Reshaping a minibinder against a Bordetella acetyltransferase

The starting design is a 67-residue, three-helix minibinder set against a GNAT family N-acetyltransferase from Bordetella.

Target sequence: MDHPVLPDTMQFLPVDDHDFDAMAELRALAMRPSLERLGRYDPERSRNRLRATFVPADMRWICHEGARVGFYAVSREAGAMRLDHLYLHPDAQGLGLGRMVVQAVIAQARTNGLPLRVTALRGSESNAFYRRNGFVRAGESEWDIEYEHAAP

Starting binder sequence: QSELERDLEDLLDALFAAGVSPAEILRAARQFLIDRFDPDDDGFSSPTHDAIDVGLDYVRERIAAHA

Backbone model:
């Protein structure tokens, strides 16, 4: 194993229906600093939003050093995979884990012979992040830039 | 009330007074929120994107109430 996508301390684990409460709690913690700044932190509204998009088959726990520190969601669309969500517990942010997840999902897409798509907010720093990770601009709208990491 | 919350209210009040369209209000509010919630050093952050969406939902509520 000369070039692992993930370090030995990281795993992705499956999500099932019984994980909703734990996942909702983690998402709420990740959102809390920003939502408190808006005066809009509402844990019940936050849970209801996750319930509306909760698709365990598309979701994976991010585990680091034996702890669940986040989750991500990848869906299939016509001829591509899409990384829809990535949440990290505040204590796990700033450690480069987000980049590691993106690289691992790129490898998954390449194994499936599919491109990987992401959306970046127009004018945000995510644009530079995706370009550094080998994504190429594939489209745009008024609000967003579409990026694609090519199929093999 | 946080500084960000107060500044957003001030922005919306000014835009309503100027009579700009709902689409223009949403565009301005979105840029305001992006400028305030720049992502951290991992560059990919669903919480930031989601917080902007929550803020825009509030702006939509204000637009509807103003009409």
């Amino acid at each position: 194993m000369d070039h692992p996508v993930l370090p030995d301390t990281m795993q992705f684990l499956p999500v099932d229906d019984h994980d909703f409460d734990a996942m909702a709690e983690l998402r709420a913690l990740a959102m809390r600093p920003s939502l408190e700044r808006l005066g809009r932190y509402d844990p019940e509204r936050s849970r209801n939003r996750l319930r509306a998009t909760f698709v365990p088959a598309d979701m994976r726990w991010i585990c680091h050093e034996g702890a669940r520190v986040g989750f991500y969601a990848v869906s299939r669309e016509a001829g591509a995979m899409r990384l829809d969500h990535l949440y990290l517990h505040p204590d796990a942010q700033g450690l480069g884990l987000g980049r590691m997840v993106v690289q691992a999902v790129i490898a998954q897409a390449r194994t499936n012979g599919l491109p990987l798509r992401v959306t970046a907010l127009r004018g945000s720093e995510s644009n530079a992040f995706y370009r550094r990770n080998g994504f190429v601009r594939a489209g745009e709208s008024e609000w967003d830039i579409e990026y694609e990491h090519a199929a093999p | 009330q946080s500084e960000l919350e107060r500044d957003l209210e001030d922005l919306l009040d000014a835009l309503f007074a100027a009579g700009v369209s709902p689409a223009e209000i949403l565009r301005a509010a979105r840029q305001f929120l992006i400028d305030r919630f720049d992502p951290d050093d991992d560059g990919f952050s669903s919480p930031t994107h989601d917080a902007i969406d929550v803020g825009l939902d509030y702006v939509r509520e204000r637009i509807a109430a103003h009409a």

The binder's N-terminus and F37 lie against the target helix carrying R37 and L38. Binder F44, in the loop before the third helix, nestles among target L86, F129 and Y130, while the third helix runs past target M31, Y87 and L121. All structures and outcomes here are computed, and none has been checked by experiment. Each mutant is built on the running best and compared with it, and every swap is in the binder.

1. What does D41N do in the loop before the third helix? It is predicted to be harmless, ranking about level with the starting design. The aspartate rests against target G94, whereas the asparagine only grazes target Q93. Neither that contact nor the negative charge seems to matter much, and D41 stays.

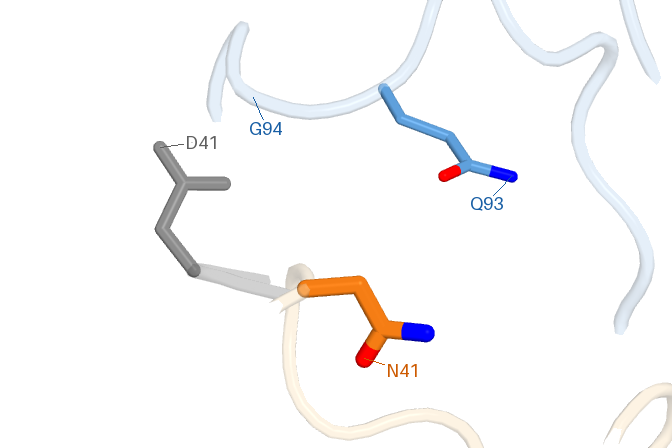
D41N beside target Q93 and G94, with the old side chain in gray, the new one in orange and target residues in blue. These views use one predicted model apiece and draw its polar contacts as dashes; the text goes by what most predictions agree on, which may be fewer bonds.

2. How does S2G, at the N-terminus, fare? It is predicted to improve binding and becomes the running best. The serine's hydrogen bond and packing with target R37 disappear, but binder E3 and L4 now make backbone hydrogen bonds to that arginine, and E3 adds a salt bridge. Glycine's flexibility may let the chain settle there, outweighing lost contacts with target L38 and D144.

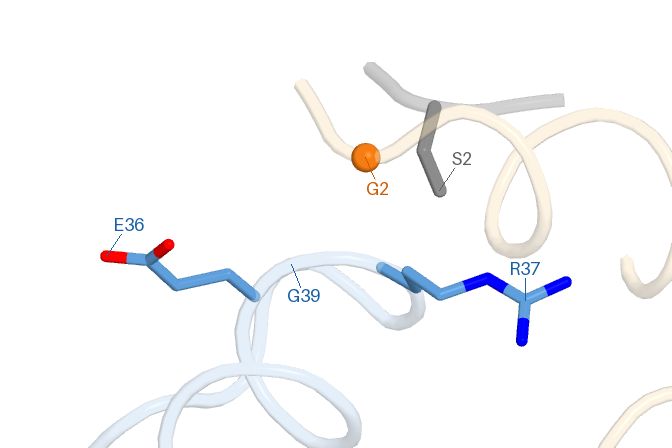
S2G with target E36, R37 and G39.

3. What comes of I34M+S45D, in the second and third helices? The modelled interaction gets stronger, and both swaps are carried forward. Residue 34 shifts its packing from target S124 to L121. Where the serine merely brushed target S126, D45 hydrogen-bonds to S124, S126 and the backbone of L121. A carboxylate suits this cluster of hydrogen-bond donors, though the pair leaves each swap's share unknown.

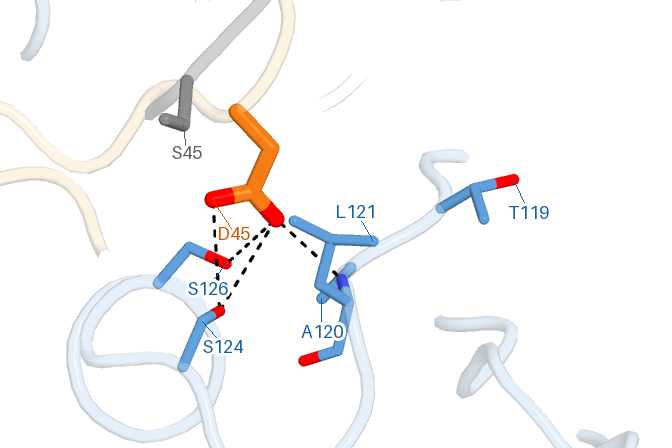
S45D with target T119, A120, L121, S124 and S126.

4. What if D45K reverses that charge? The mutant is predicted to bind worse, so D45 stays. Lysine finds no lasting partner, the hydrogen bonds to target L121, S124 and S126 vanish, and binder T48 comes off L121. The site appears to want an acceptor, which lysine's side chain cannot supply.

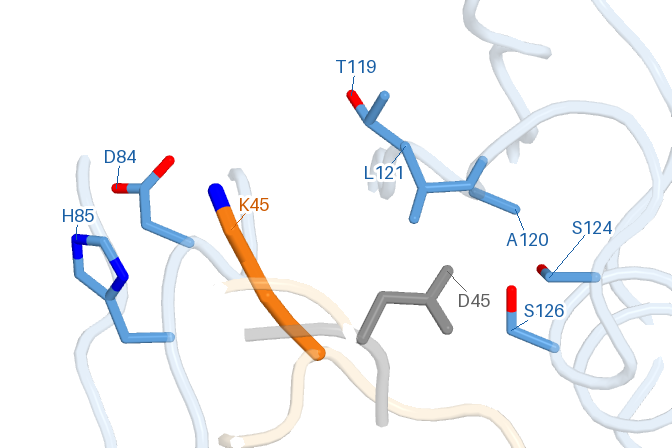
D45K with target residues including L121, S124 and S126.

5. How does E3S+A51D, at the N-terminus and in the third helix, compare? It ranks far lower and is dropped. No reliable placement on the target emerges, so the new contacts cannot be read. In the running best, E3 lightly touches target R37, and A51 sits at the edge of target M31, S34, L35 and L38. A charge beside that mostly greasy patch could be costly, but either swap may be responsible.

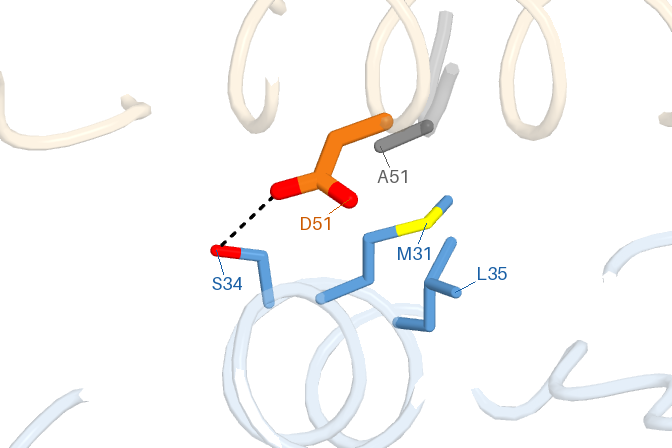
A51D with target M31, S34 and L35.

6. What is the effect of R30A+L33W in the second helix? It is predicted to impair binding greatly, and neither swap is kept. Alanine still touches target W143, as the arginine did. Tryptophan turns a glancing contact with target L38 into packing and a hydrogen bond to its backbone, while binder F37 loses target R37. The bulky ring may disturb its neighbours, or the long arginine may be missed.

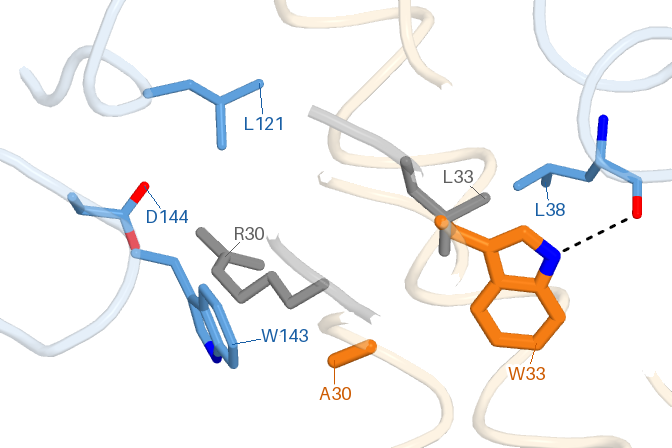
R30A+L33W with target L38, L121, W143 and D144.

7. What happens when G55M adds a side chain to the third helix? The modelled interaction gets much weaker, so the glycine remains. Methionine packs against target L38 and R40, where glycine hardly reached L38, but binder V54 loses its hold on target L35. Despite several new contacts, the extra bulk probably changes how the helix seats.

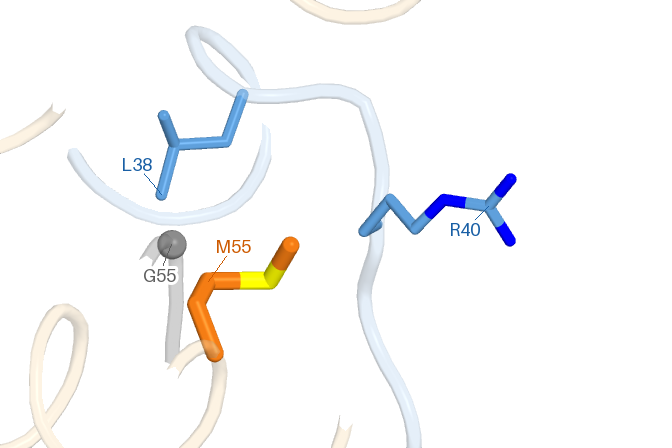
G55M with target L38 and R40.

8. Where does L4V+L33M, in the first and second helices, land? It ranks lower and is set aside. Valine keeps the leucine's backbone hydrogen bond to target R37 and its packing on R37 and L38. M33 leans more fully on target L38, and binder F37 again loses target R37. That loss accompanies both replacements of L33, hinting at crowding, although neither is tested alone.

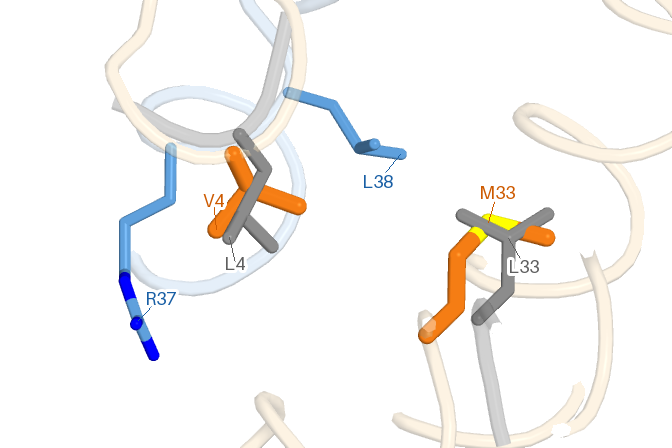
L4V+L33M with target R37 and L38.

9. What does R30E+S46T do to the second and third helices? This mutant is predicted to bind far worse and is discarded. Glutamate still lies on target W143. Threonine keeps the serine's hydrogen bond to the target L86 backbone and its contact with Y87, and adds H85. The contacts leave the drop unexplained; an acid in the vicinity of target D144, or a branched residue tight against the strand, could each contribute.

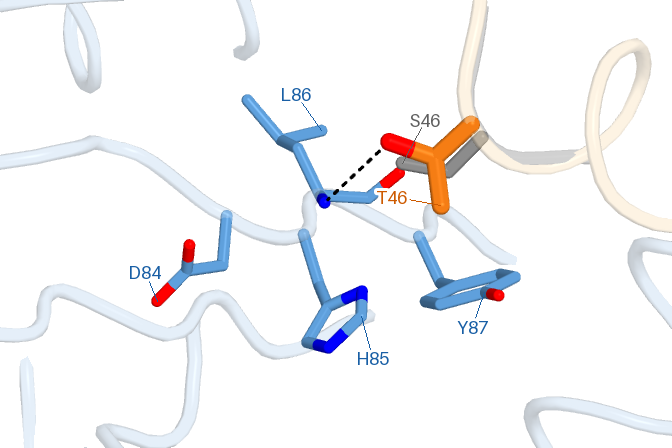
S46T with target D84, H85, L86 and Y87.

10. How does D45I, a hydrophobic swap at the start of the third helix, turn out? It is predicted to be harmful, and the aspartate is retained. Isoleucine only skims target T119 and S126, giving up the hydrogen bonds to L121, S124 and S126. Together with the lysine result, this suggests that D45 earns its place by accepting hydrogen bonds.

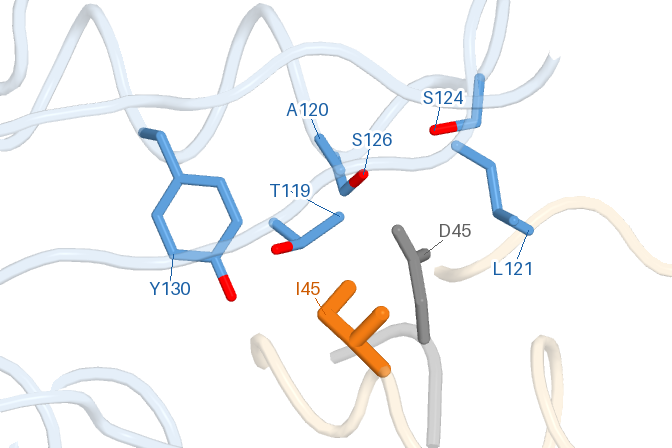
D45I with target residues including T119, L121, S124 and S126.

11. What does A51S do on its own? Predicted binding is essentially unchanged, and the running best keeps its alanine. Both residues sit just at the fringe of target M31, S34, L35 and L38. A small, uncharged hydroxyl seems to fit here without adding anything useful.

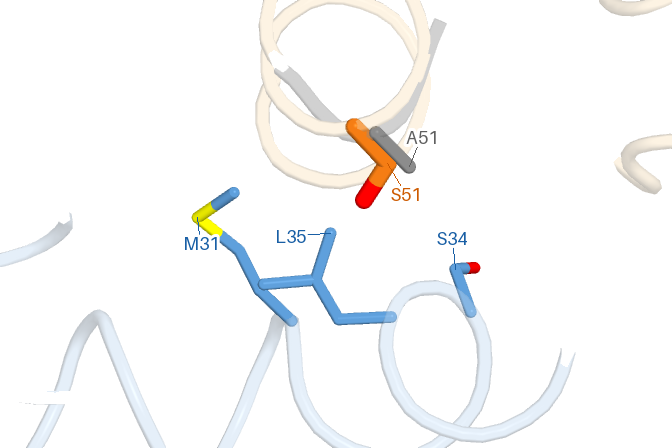
A51S with target M31, S34 and L35.

12. What follows from R36Y at the end of the second helix? The modelled interaction weakens sharply, so R36 stays. Both residues hydrogen-bond to target R37 through their own backbone, and the interface contacts therefore do not account for the result. The arginine may support the binder's own structure or charge balance.

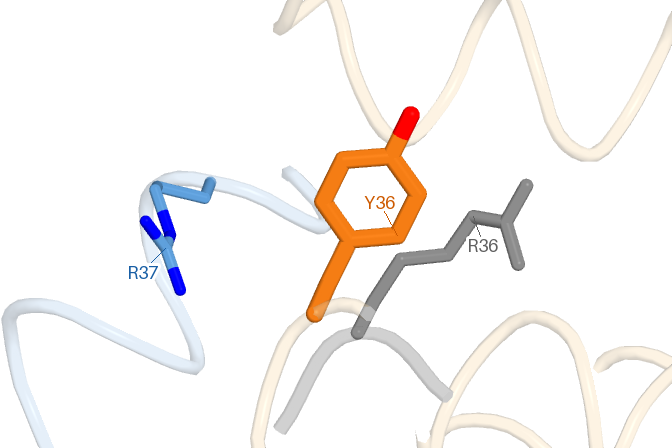
R36Y with target R37.

13. How does L4K+I52V, in the first and third helices, perform? It ranks far below the running best and is not kept. The mutant has no dependable docked position. Beforehand, L4 packs on target R37 and L38, while I52 is only just in reach of target L121. Lysine beside an arginine could be repelled, and a smaller residue 52 could loosen the binder's core, but the two effects cannot be separated.

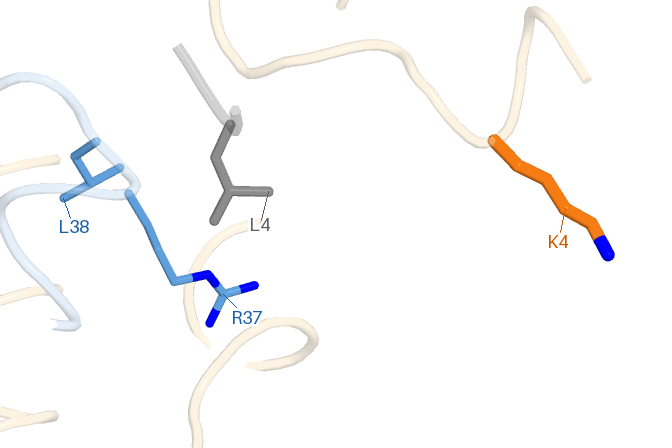
L4K, laid onto the earlier design's pose, with target R37 and L38.

14. What does V54Y bring to the third helix? It is predicted to impair binding, and the valine is kept. Valine packs on target L35 and R40. Tyrosine holds on to L35, reaches target R45 and S46, and hydrogen-bonds to the backbone of target R40 and D42. Binder H49, however, leaves target L121, so accommodating the ring may shift the helix.

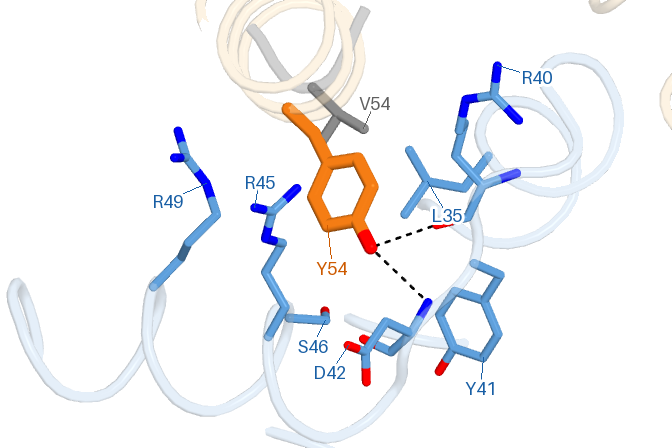
V54Y with target residues including L35, R40, D42, R45 and S46.

15. What about E3H+H49D, at the N-terminus and in the third helix? The pair is predicted to bind worse and is dropped. H3 loses the glutamate's light contact with target R37. D49 packs on target L121 as the histidine did, but brings a negative charge near target D144. Repulsion is conceivable, yet the change at position 3 could equally be the cause.

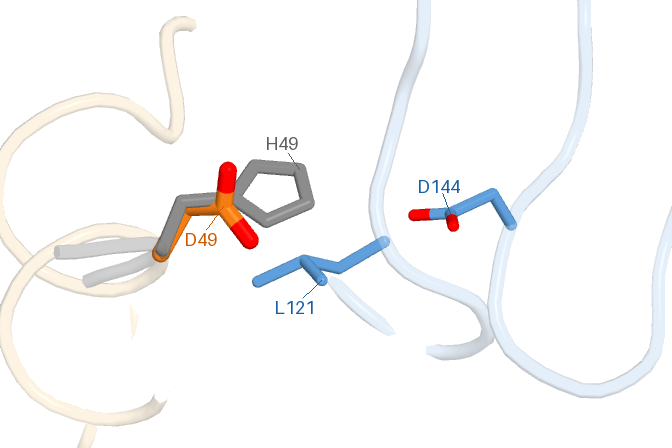
H49D with target L121 and D144.

16. What happens when D50E lengthens an acid in the third helix? The swap is predicted to be helpful and joins the running best. Glutamate preserves the salt bridge to target R27, the packing on M31 and the hydrogen bond to Y87. It also packs against target R49 and forms a salt bridge with it. The extra methylene apparently lets one carboxylate serve both arginines.

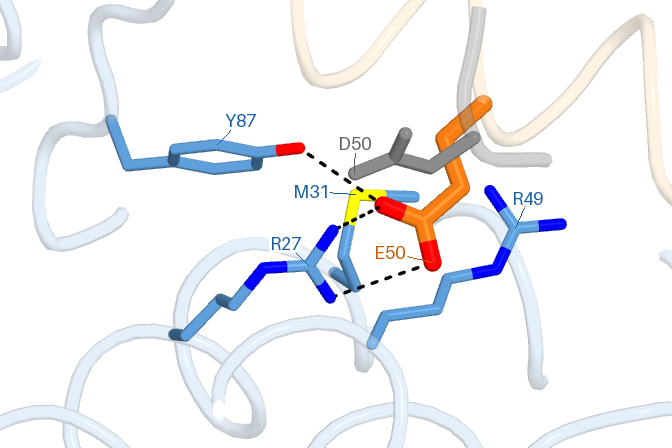
D50E with target R27, M31, R49 and Y87.

17. How does P47M+H49R, in the same helix, compare? It is predicted to bind better, and both swaps go into the running best. Methionine extends the proline's packing on target M31 and Y87 to A30 and L88, plausibly filling a hydrophobic hollow more completely. Binder R49 stays on target L121 and adds a salt bridge to D144. Nearby, binder D42 gains contact with target G96 and G98. Either swap could supply the gain.

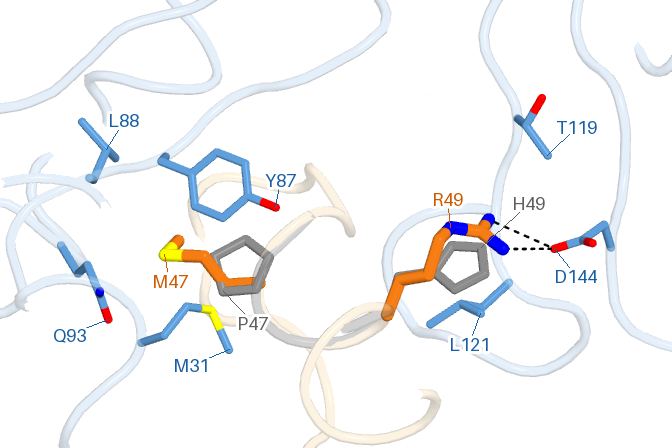
P47M+H49R with target residues including M31, Y87, L88, L121 and D144.

18. What does R49E make of that position? The modelled interaction is about as strong as before, and the arginine stays. Glutamate still packs on target L121, but replaces the salt bridge to D144 with a close pairing of like charges. Charge here thus seems to matter little. That points, indirectly, to P47M as the likelier source of the previous gain, and casts doubt on repulsion as the explanation for E3H+H49D.

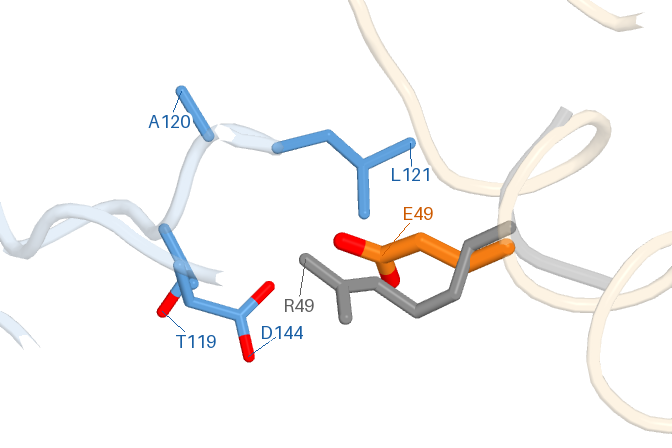
R49E with target T119, A120, L121 and D144.

19. What results from E5Q+A51L, in the first and third helices? The mutant ranks lower, leaving the running best unchanged. Q5 moves to target G39, losing the glutamate's backbone hydrogen bond to R37 and its packing on L38. Leucine presses on target M31, S34 and L35, which alanine scarcely met, while binder F37 and F44 lose target R37 and D84, respectively. Either a loosened N-terminus or crowding at position 51 could explain it.

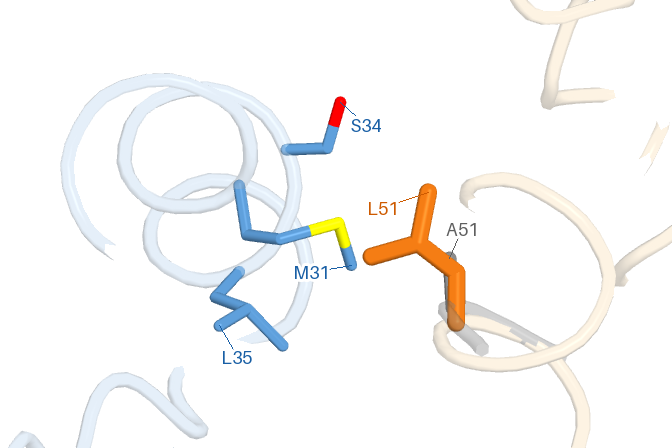
A51L with target M31, S34 and L35.

The best design overall carries S2G+I34M+S45D+P47M+H49R+D50E. It is predicted to bind far better than the starting design, and its interface is modelled with confidence.

Final binder sequence: QGELERDLEDLLDALFAAGVSPAEILRAARQFLMDRFDPDDDGFDSMTREAIDVGLDYVRERIAAHA

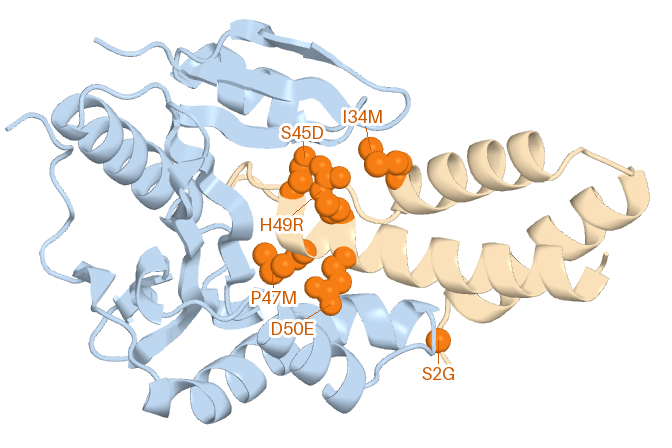
The whole final complex, with the target in pale blue, the binder in pale orange and side chains that differ from the start as orange spheres.

What, then, does this target want from a binder? The predictions favor an interface centred on the third helix and the loop before it. Position 45 does best with aspartate, facing target S124, S126 and the L121 backbone. Position 50 favors glutamate, long enough to span target R27 and R49. Methionine at 47 appears to suit the hydrophobic patch of target A30, M31, Y87 and L88, and methionine at 34 covers target L121 and S124, though neither is tested alone. Position 49 packs on target L121 and accepts a long side chain of either charge. Binder F44 and S46 sit against the target strand around L86, and glycine at 2 seems to help residues 3 to 5 grip target R37 through their backbone.

The predictions argue against lysine or isoleucine at 45, tyrosine at 36, and added bulk at 54 or 55, even when that bulk creates new contacts. Position 51 is safest small and uncharged. Swaps at 3, 4, 5, 30, 33, 46 and 52 rank lower only as members of pairs, so keeping those residues is a precaution, with the evidence against any single swap unsettled.